# Mutating an antibody Fv against Neisseria meningitidis ribosomal protein uL23

Target, large ribosomal subunit protein uL23 (residues written without a prefix): MGMNQQRLTQVILAPIVSEKSNVLAEKRNQMTFKVLANATKPEIKAAVELLFGVQVASVTTVTTKGKTKRFGRTLGRRSDVKKAYVSLAAGQELDLEAAAAAADKE

Starting Fv (heavy chain H: and light chain L:, each numbered sequentially): VH: EVQLVESGGGLVQPGGSLRLSCAASGYTFKFLPMHWVRQAPGKGLEWVARVRPARGTASYNQKFKGRFTLSVDNSKNTAYLQMNSLRAEDTAVYYCARDNLSWWGQGTLVTVSS VL: DIQMTQSPSSLSASVGDRVTITCRSSQSITDSNGLNALHWYQQKPGKAPKLLIYTASILQSGVPSRFSGSGSGTDFTLTISSLQPEDFATYFCSQNLNYRYTFGQGTKVEIK

Computed backbone of the complex, before any changes:
């Protein structure tokens, strides 16, 4: 089952912009994204390359399970959150300010 | 699909000037650096300069010592290489390439001759 | 500047042969993150170069798996495991440590 471009445009939900992610970008040439919970590392690599035109060296993912909460008489669960840490190719530059501005218009 | 189209090459006399253009499409121009790389006939590749379009800042191969200026017009998704004080040894095909040279245009020939 | 030296300058080979090209840098081009700032390009006559391998060993999308790269520090190798008719071309390495590019002089691969 191959990936299609329509799926790839949906994999990256948002950039994660924080003090920590800014330090990673500056020191490690690494971008941080919120991604679909079912996204695979190959899909994330392909999606970042398609969306930003960069070349990706590696992808690391971390999934945080949704917490269980009571909502009155019922028990519910928040959605899982998946983050991707995307290391860019050696010597790769990406204008993070421009990329973040584009994402904020979602 | 990504396209990079160079233009503005031609014949110019020594000491003259020429401005090359690289029109980009198929990606978000502001995200990635744009480079100029040249290749003299029968020779290898030589990096000329790069620009970061969102910031408008450029860096250059020191060999050219301020004779070349790289700029952008973000409203046109176009990078420009202004070449001044041209010499015979500047005769080459000039390519634009984006990112860390992952995609290249077709090149434009600059001939510097009397 | 970091000088890049390729070996050999040219070679002749037959379809199906295994081809190895080396590239040596005048100093280490491993960056502070442990990534090798070494890239390989293919150029056919009258055409622009095409990226094959980036970061020494990562295959560019759309490039056949018969191409591979290895090495670290100052010594790098491009390998074509089974040469095909479309692989007769000139191959260049480059480095971009500190975002400044220099290129090897090229290796011409010719049909025997």
């Amino acid at each position: 089952m191959g990936m299609n471009q329509q799926r790839l445009t949906q994999v990256i939900l948002a950039p994660i912009v924080s003090e920590k992610s800014n330090v990673l970008a500056e020191k490690r040439n690494q971008m941080t994204f919120k991604v679909l919970a079912n996204a695979t590392k190959p899909e994330i690599k392909a999606a970042v390359e398609l969306l930003f035109g960069v070349q990706v060296a590696s992808v690391t993912t971390v999934t945080t399970k949704g917490k269980t909460k009571r909502f009155g008489r019922t028990l519910g669960r928040r959605s899982d959150v998946k983050k991707a840490y995307v290391s860019l190719a050696a010597g790769q530059e990406l204008d993070l300010e421009a990329a973040a501005a584009a994402a904020d218009k979602e | 699909e990504v396209q990079l189209v160079e233009s503005g090459g031609g014949l110019v006399q020594p000491g003259g000037s020429l401005r090359l253009s690289c029109a980009a499409s198929g990606y978000t121009f502001k995200f990635l650096p744009m480079h100029w790389v040249r290749q003299a006939p029968g020779k290898g590749l030589e990096w000329v300069a790069r620009v970061r379009p969102a910031r408008g800042t450029a860096s250059y191969n020191q060999k050219f010592k301020g004779r070349f200026t790289l700029s952008v017009d973000n409203s046109k998704n176009t990078a420009y290489l202004q070449m001044n004080s041209l010499r015979a040894e500047d005769t080459a095909v000039y390519y634009c390439a984006r990112d860390n040279l992952s995609w290249w245009g077709q090149g434009t020939l600059v001939t510097v001759s009397s | 500047d970091i000088q890049m030296t390729q070996s050999p300058s040219s070679l002749s080979a037959s379809v199906g042969d295994r081809v190895t090209i080396t590239c040596r840098s005048s100093q280490s081009i491993t960056d502070s993150n442990g990534l090798n700032a070494l890239h390989w390009y293919q150029q056919k006559p009258g055409k622009a170069p095409k990226l094959l391998i980036y970061t020494a060993s990562i295959l560019q999308s759309g490039v056949p798996s018969r191409f591979s790269g290895s090495g670290s520090g100052t010594d790098f190798t491009l390998t074509i495991s089974s040469l095909q008719p479309e692989d007769f071309a000139t191959y260049f390495c480059s480095q971009n440590l500190n975002y400044r590019y220099t290129f090897g002089q090229g290796t011409k691969v010719e049909i025997k």

All structures and binding effects were computed, with a model scoring each design, and none was measured.

## Step 1: H:L32F

H:L32F, in CDR-H1, was predicted to bind worse than the starting design, which remained the reference. The leucine had packed against G53 in a target loop, whereas the phenylalanine variant could not be placed reliably on the target. Glycine lets a neighbour come close to the backbone, and a rigid ring may have been too bulky for that approach.

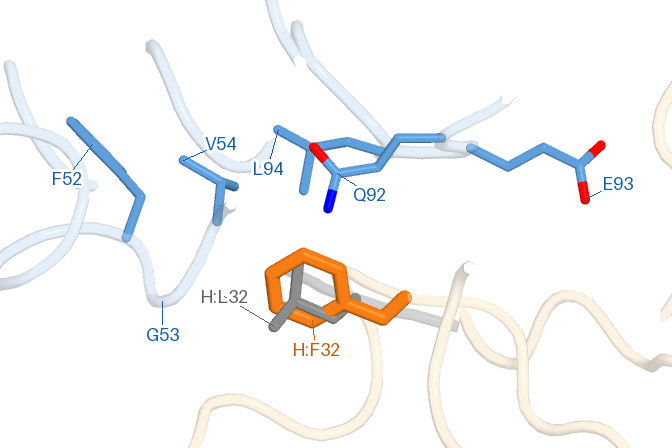
H:L32F beside G53 and L94, with the old side chain gray, the new one orange and target residues blue. Dashes in these pictures mark polar contacts in a single prediction; the text goes by what most predictions agree on, which may be fewer bonds.

## Step 2: L:T55W and L:N96S

Together, L:T55W in CDR-L2 and L:N96S in CDR-L3 were far inferior by the score and were dropped. L:T55 had hydrogen-bonded to the backbone of A90, and L:N96 had grazed A90 and G91. The model found no dependable binding arrangement for the variant. Tryptophan could have crowded this target loop, but its effect could not be separated from the serine's.

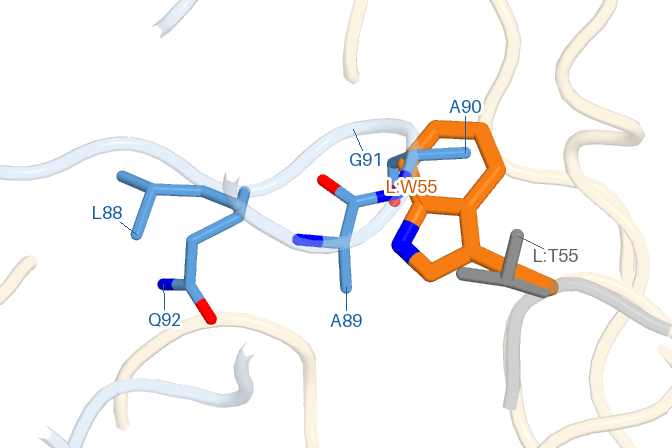
L:T55W, laid onto the earlier design's pose, with target residues L88 through Q92.

## Step 3: L:L35T

The CDR-L1 mutation L:L35T was predicted to diminish binding and was not kept. The leucine had rested on A90, and the threonine reached both A89 and A90. Elsewhere, H:N100 gained a hydrogen bond to Q92, but H:L32 and H:R98 lost their hold on G53. That distant loss may have outweighed the added contacts.

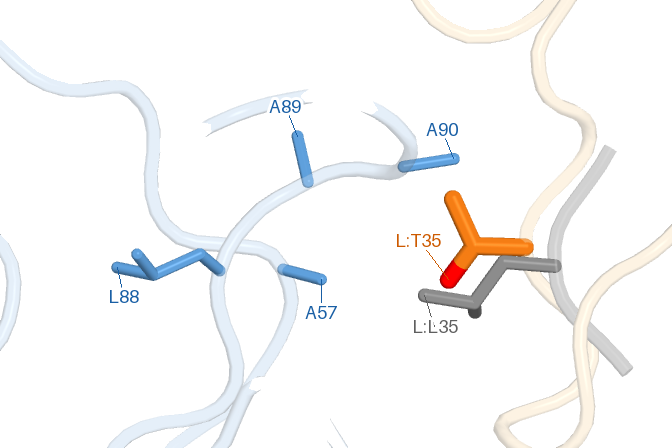
L:L35T with target residues A57, L88, A89 and A90.

## Step 4: H:T28N

With H:T28N in CDR-H1, the design was predicted to bind better and became the reference. The threonine had made no consistent target contact, and the asparagine only brushed L51 in a target helix. So faint a contact did not readily explain the gain.

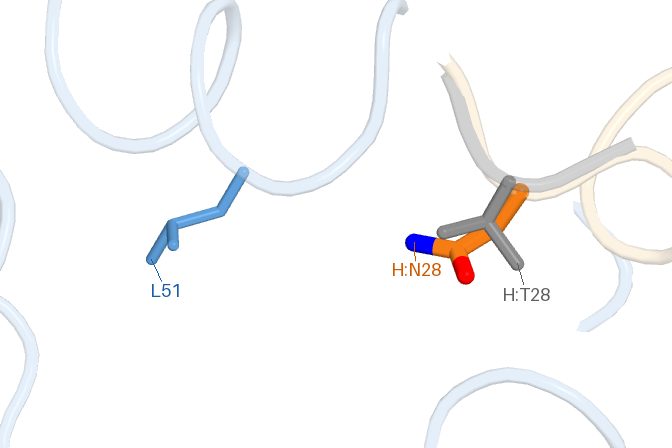
H:T28N and target residue L51.

## Step 5: L:N36F

L:N36F, in CDR-L1, proved superior by the score and was carried forward. Both asparagine and phenylalanine made only marginal contact with A90, so the contacts offered no explanation. The hydrophobic ring might have supported the antibody's own loop, although this was conjecture.

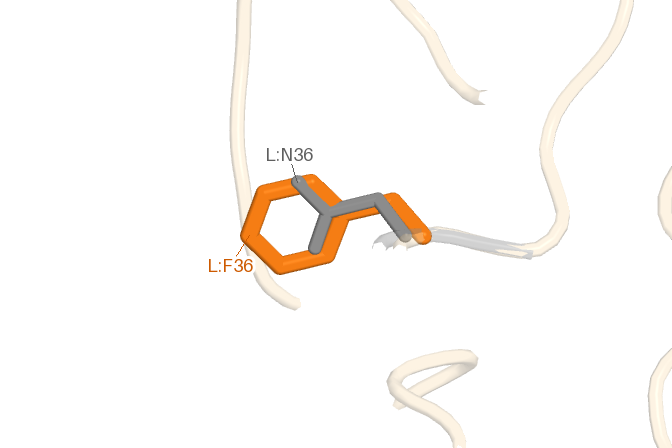
L:N36F, with no target residue near enough to be drawn.

## Step 6: H:N100L and L:Q60E

Combining H:N100L in CDR-H3 with L:Q60E in CDR-L2 was predicted to boost binding, and both entered the reference. H:N100 had skimmed Q55 and the loop from A89 to Q92, whereas leucine packed against Q55, A89 and Q92. Its nonpolar side chain plausibly suited the alanine methyl group and the aliphatic stems of the two glutamines.

L:Q60 had only a light contact with Q55 in the preceding reference, while glutamate both packed against it and formed a hydrogen bond. L:N96 also gained a bond to the A90 backbone, while H:D99 lost its bond to Q92 and H:S102 its bond to Q55. Neither mutation could be credited alone.

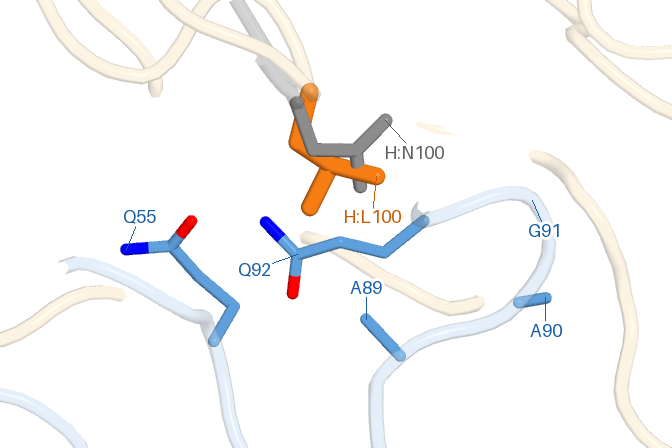
H:N100L with Q55 and target residues A89 through Q92.

## Step 7: L:F36L and L:Y54F

Predicted binding was about the same with L:F36L and the framework mutation L:Y54F, so the reference stood. Leucine grazed A90 as phenylalanine had. L:F54 preserved the tyrosine's packing on Q55, V56 and A89 but lost the hydrogen bonds to K45, E49 and the V56 backbone. Unless the two mutations offset each other, the ring's packing mattered more than those bonds.

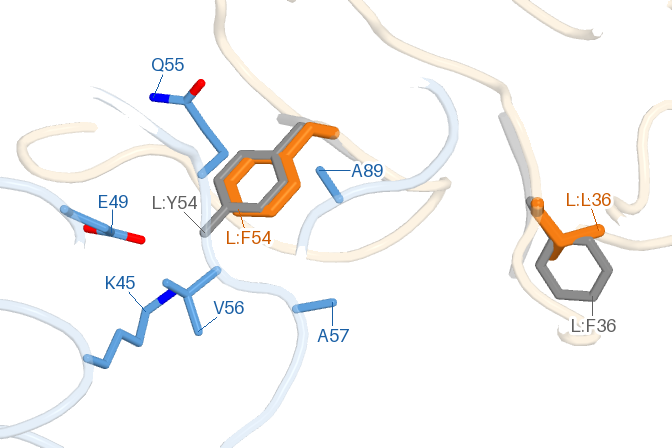
L:Y54F and L:F36L, with target residues including K45, E49, Q55, V56 and A89.

## Step 8: L:N33Q

L:N33Q, in CDR-L1, left the score essentially level and was not adopted. Like asparagine, glutamine packed on R28 and hydrogen-bonded to its backbone. The site apparently accepted an amide side chain of either length.

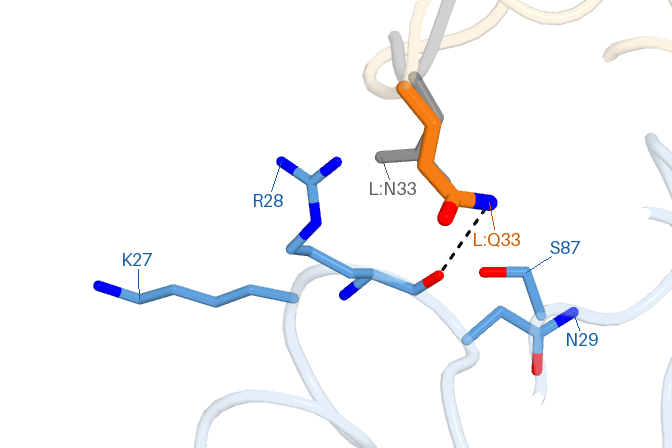
L:N33Q with target residues K27, R28, N29 and S87.

## Step 9: H:L100I and L:Y54G

The variant carrying H:L100I and L:Y54G was predicted to bind worse and was set aside. Isoleucine retained packing on Q92 but lost it on Q55 and A89. Glycine gave up the tyrosine's packing and hydrogen bonds, leaving only a faint touch on Q55.

Among other shifts, L:I58 gained contacts with Q55 and H:R98 stopped packing on G53. Both mutations stripped cover from Q55 and A89, a likely cause of the decline, though their shares were unknown.

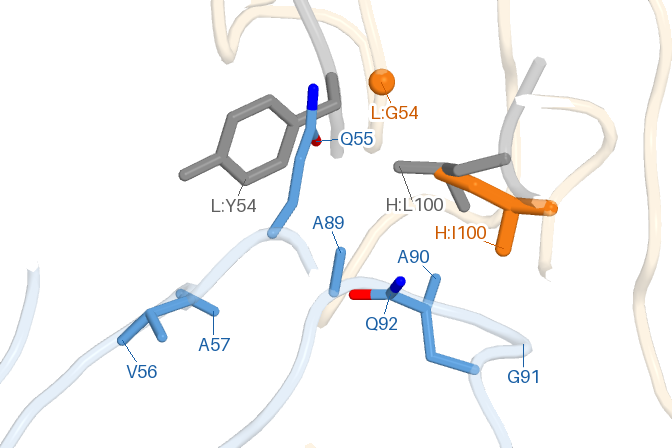
H:L100I and L:Y54G, with target residues including Q55, V56, A89 and Q92.

## Step 10: H:A54Y

No clear change in predicted binding followed H:A54Y in CDR-H2, and the reference kept its alanine. That alanine had packed on D95, while tyrosine lay against E97, A98 and A101. H:R55 moved its salt bridge from D95 to E97, H:R52 formed one with D95, and H:D99 bonded to Q92. This acidic stretch seemed to allow alternative arrangements of similar worth.

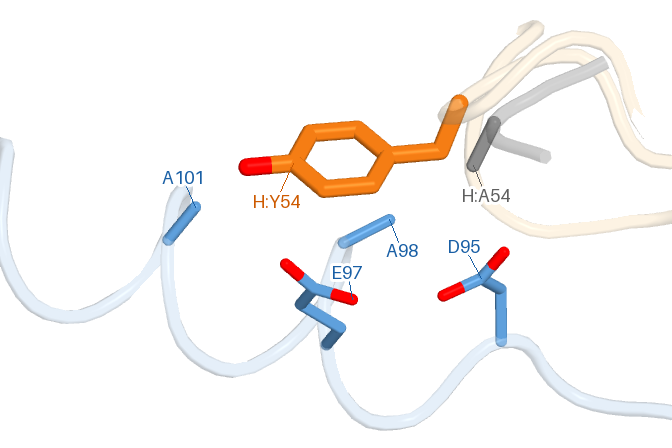
H:A54Y with target residues D95, E97, A98 and A101.

## Step 11: H:L32M and L:Y99F

H:L32M paired with L:Y99F in CDR-L3 scored on a par with the reference and was not retained. H:L32 had been packing on G53 and L94; methionine kept G53 and exchanged L94 for V54. Its flexible chain may have fitted where the ring of step 1 did not. L:F99 packed on G91 and E93 just as tyrosine had, suggesting little role for the hydroxyl.

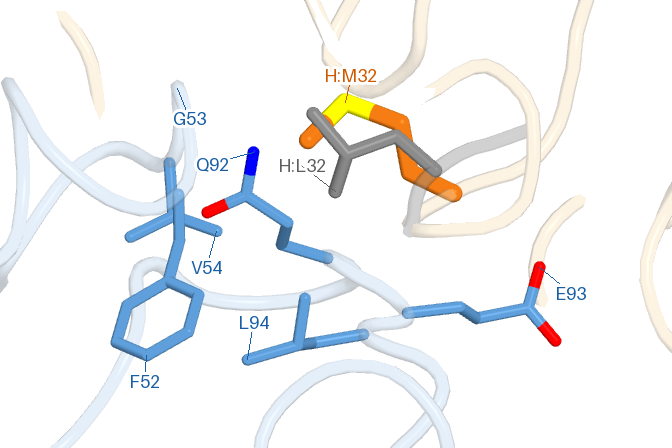
H:L32M with target residues including G53, V54 and L94.

## Step 12: H:L100F

On its own, H:L100F was predicted to diminish binding sharply, so leucine stayed. Phenylalanine packed on the same residues, Q55, A89 and Q92. Around it, H:A54 lost contact with D95, and H:D99 traded its bond to the E93 backbone for one to Q92. New contacts arose between H:R52 and D95 and between L:H39 and A90. The larger ring may have forced a poorer fit, but the contacts alone did not account for so large a drop.

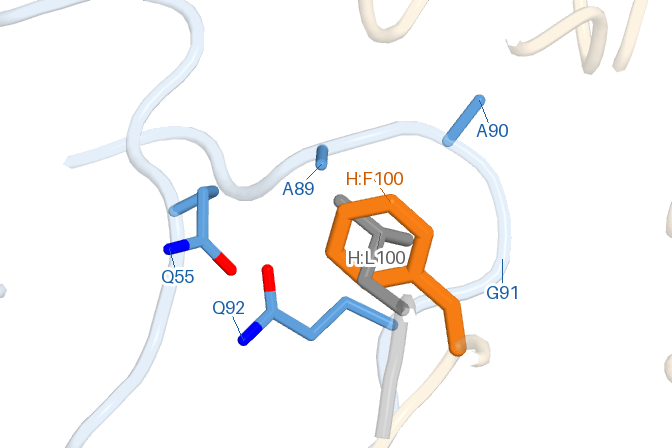
H:L100F with Q55 and target residues A89 through Q92.

## Step 13: H:L32R and L:Y54L

The combination of H:L32R and L:Y54L was predicted to bind much worse and was discarded. It yielded no trustworthy model of the complex, so new contacts could not be assigned. Arginine brought length and charge to a position that had packed on G53 and L94, while leucine replaced the ring lying across Q55, V56 and A89. Either mutation, or both, could have been responsible.

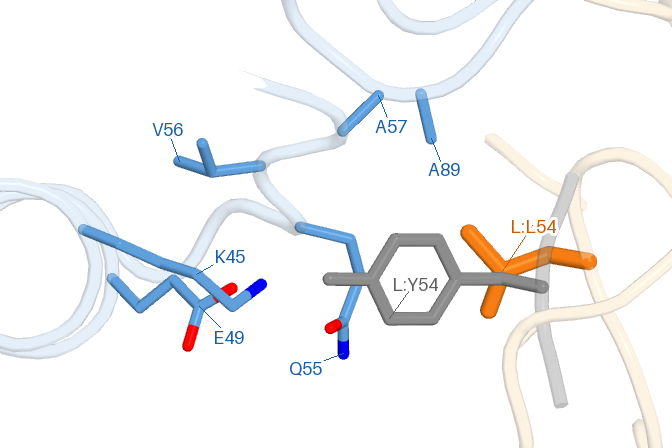
L:Y54L with target residues K45, E49, Q55, V56, A57 and A89.

## Step 14: H:L100F and H:S102R

Two CDR-H3 mutations, H:L100F and H:S102R, gave a design far inferior by the score, and the reference was unchanged. Phenylalanine added G91 to the leucine's contacts, and arginine packed on Q55 where serine had only brushed G53 and Q55. New hydrogen bonds appeared elsewhere, including L:S32 to the K27 backbone and L:Y54 to Q55.

However, H:L32 and H:R98 lost their G53 contacts, as in step 3. H:L100F alone had already caused a large predicted loss, so arginine did not rescue it but could not be blamed on this evidence.

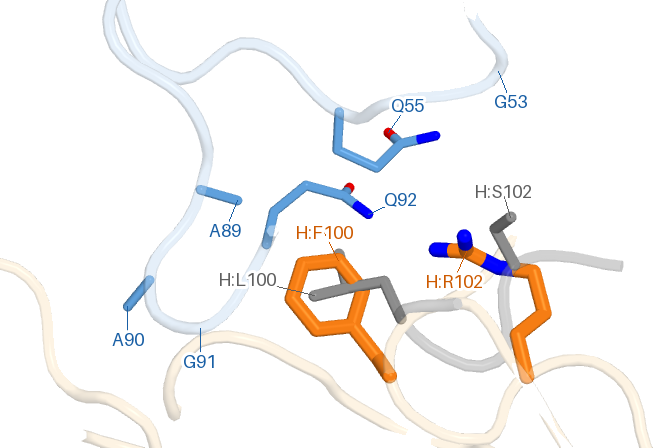
H:L100F and H:S102R, with target residues including G53, Q55, A89 and Q92.

## Step 15: L:Y99K

L:Y99K made no appreciable difference to predicted binding and was not taken up. Lysine packed on G91 and E93 like the tyrosine, presumably through its aliphatic stem, and formed no salt bridge with E93. Elsewhere, H:R55 gained one with E97, without an evident net benefit.

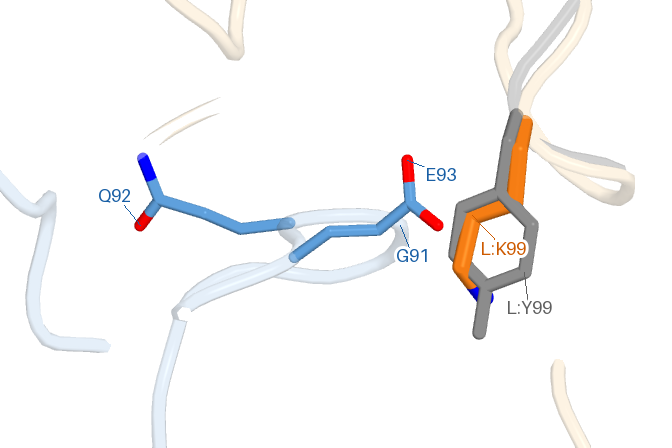
L:Y99K with target residues G91, Q92 and E93.

## The resulting design

The best design was the reference from step 6, carrying H:T28N, H:N100L, L:N36F and L:Q60E. It was predicted to bind far better than the starting Fv, and its interface was modelled with confidence.

Its sequence: VH: EVQLVESGGGLVQPGGSLRLSCAASGYNFKFLPMHWVRQAPGKGLEWVARVRPARGTASYNQKFKGRFTLSVDNSKNTAYLQMNSLRAEDTAVYYCARDLLSWWGQGTLVTVSS VL: DIQMTQSPSSLSASVGDRVTITCRSSQSITDSNGLFALHWYQQKPGKAPKLLIYTASILESGVPSRFSGSGSGTDFTLTISSLQPEDFATYFCSQNLNYRYTFGQGTKVEIK

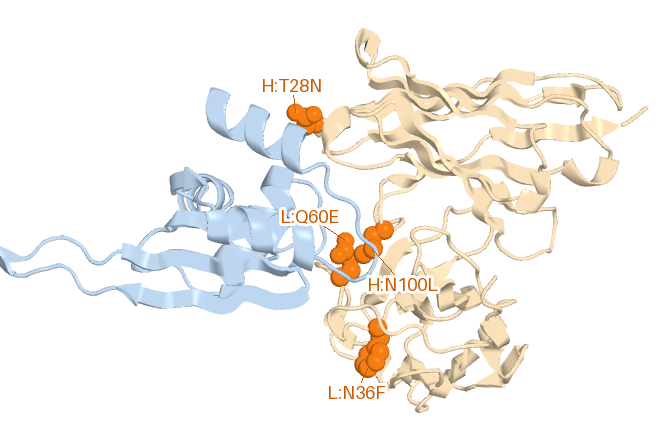
The whole final complex, with the target pale blue, the binder pale orange and side chains differing from the start as orange spheres.

## What the predictions favored against uL23

The predictions favored close packing on two target loops, G53 to V56 and A89 to D95. Leucine at H:100 and an aromatic ring at L:54 covered Q55 and A89, with glutamate at L:60 bonding to Q55. Leucine, or perhaps methionine, suited H:32, which held G53 together with H:R98. The small polar residues L:T55 and L:N96 bonded to the backbone around A90. H:N28 and L:F36 were also favored, for reasons their contacts did not reveal.

H:F31 packed among F52, L94, A98, A99 and A102, while H:R50 and H:R55 formed salt bridges with E93 and D95. These recurring contacts were never tested by mutating those antibody residues. There was room for variation at L:33, L:99 and H:54, though no predicted gain.

The clearest things to avoid were phenylalanine at H:32 or H:100 and threonine at L:35. Tryptophan at L:55, arginine at H:32 and loss of the L:54 ring were suspect, but were seen only in pairs. Added contacts did not by themselves improve predicted binding, and designs that loosened the hold on G53 fared worse.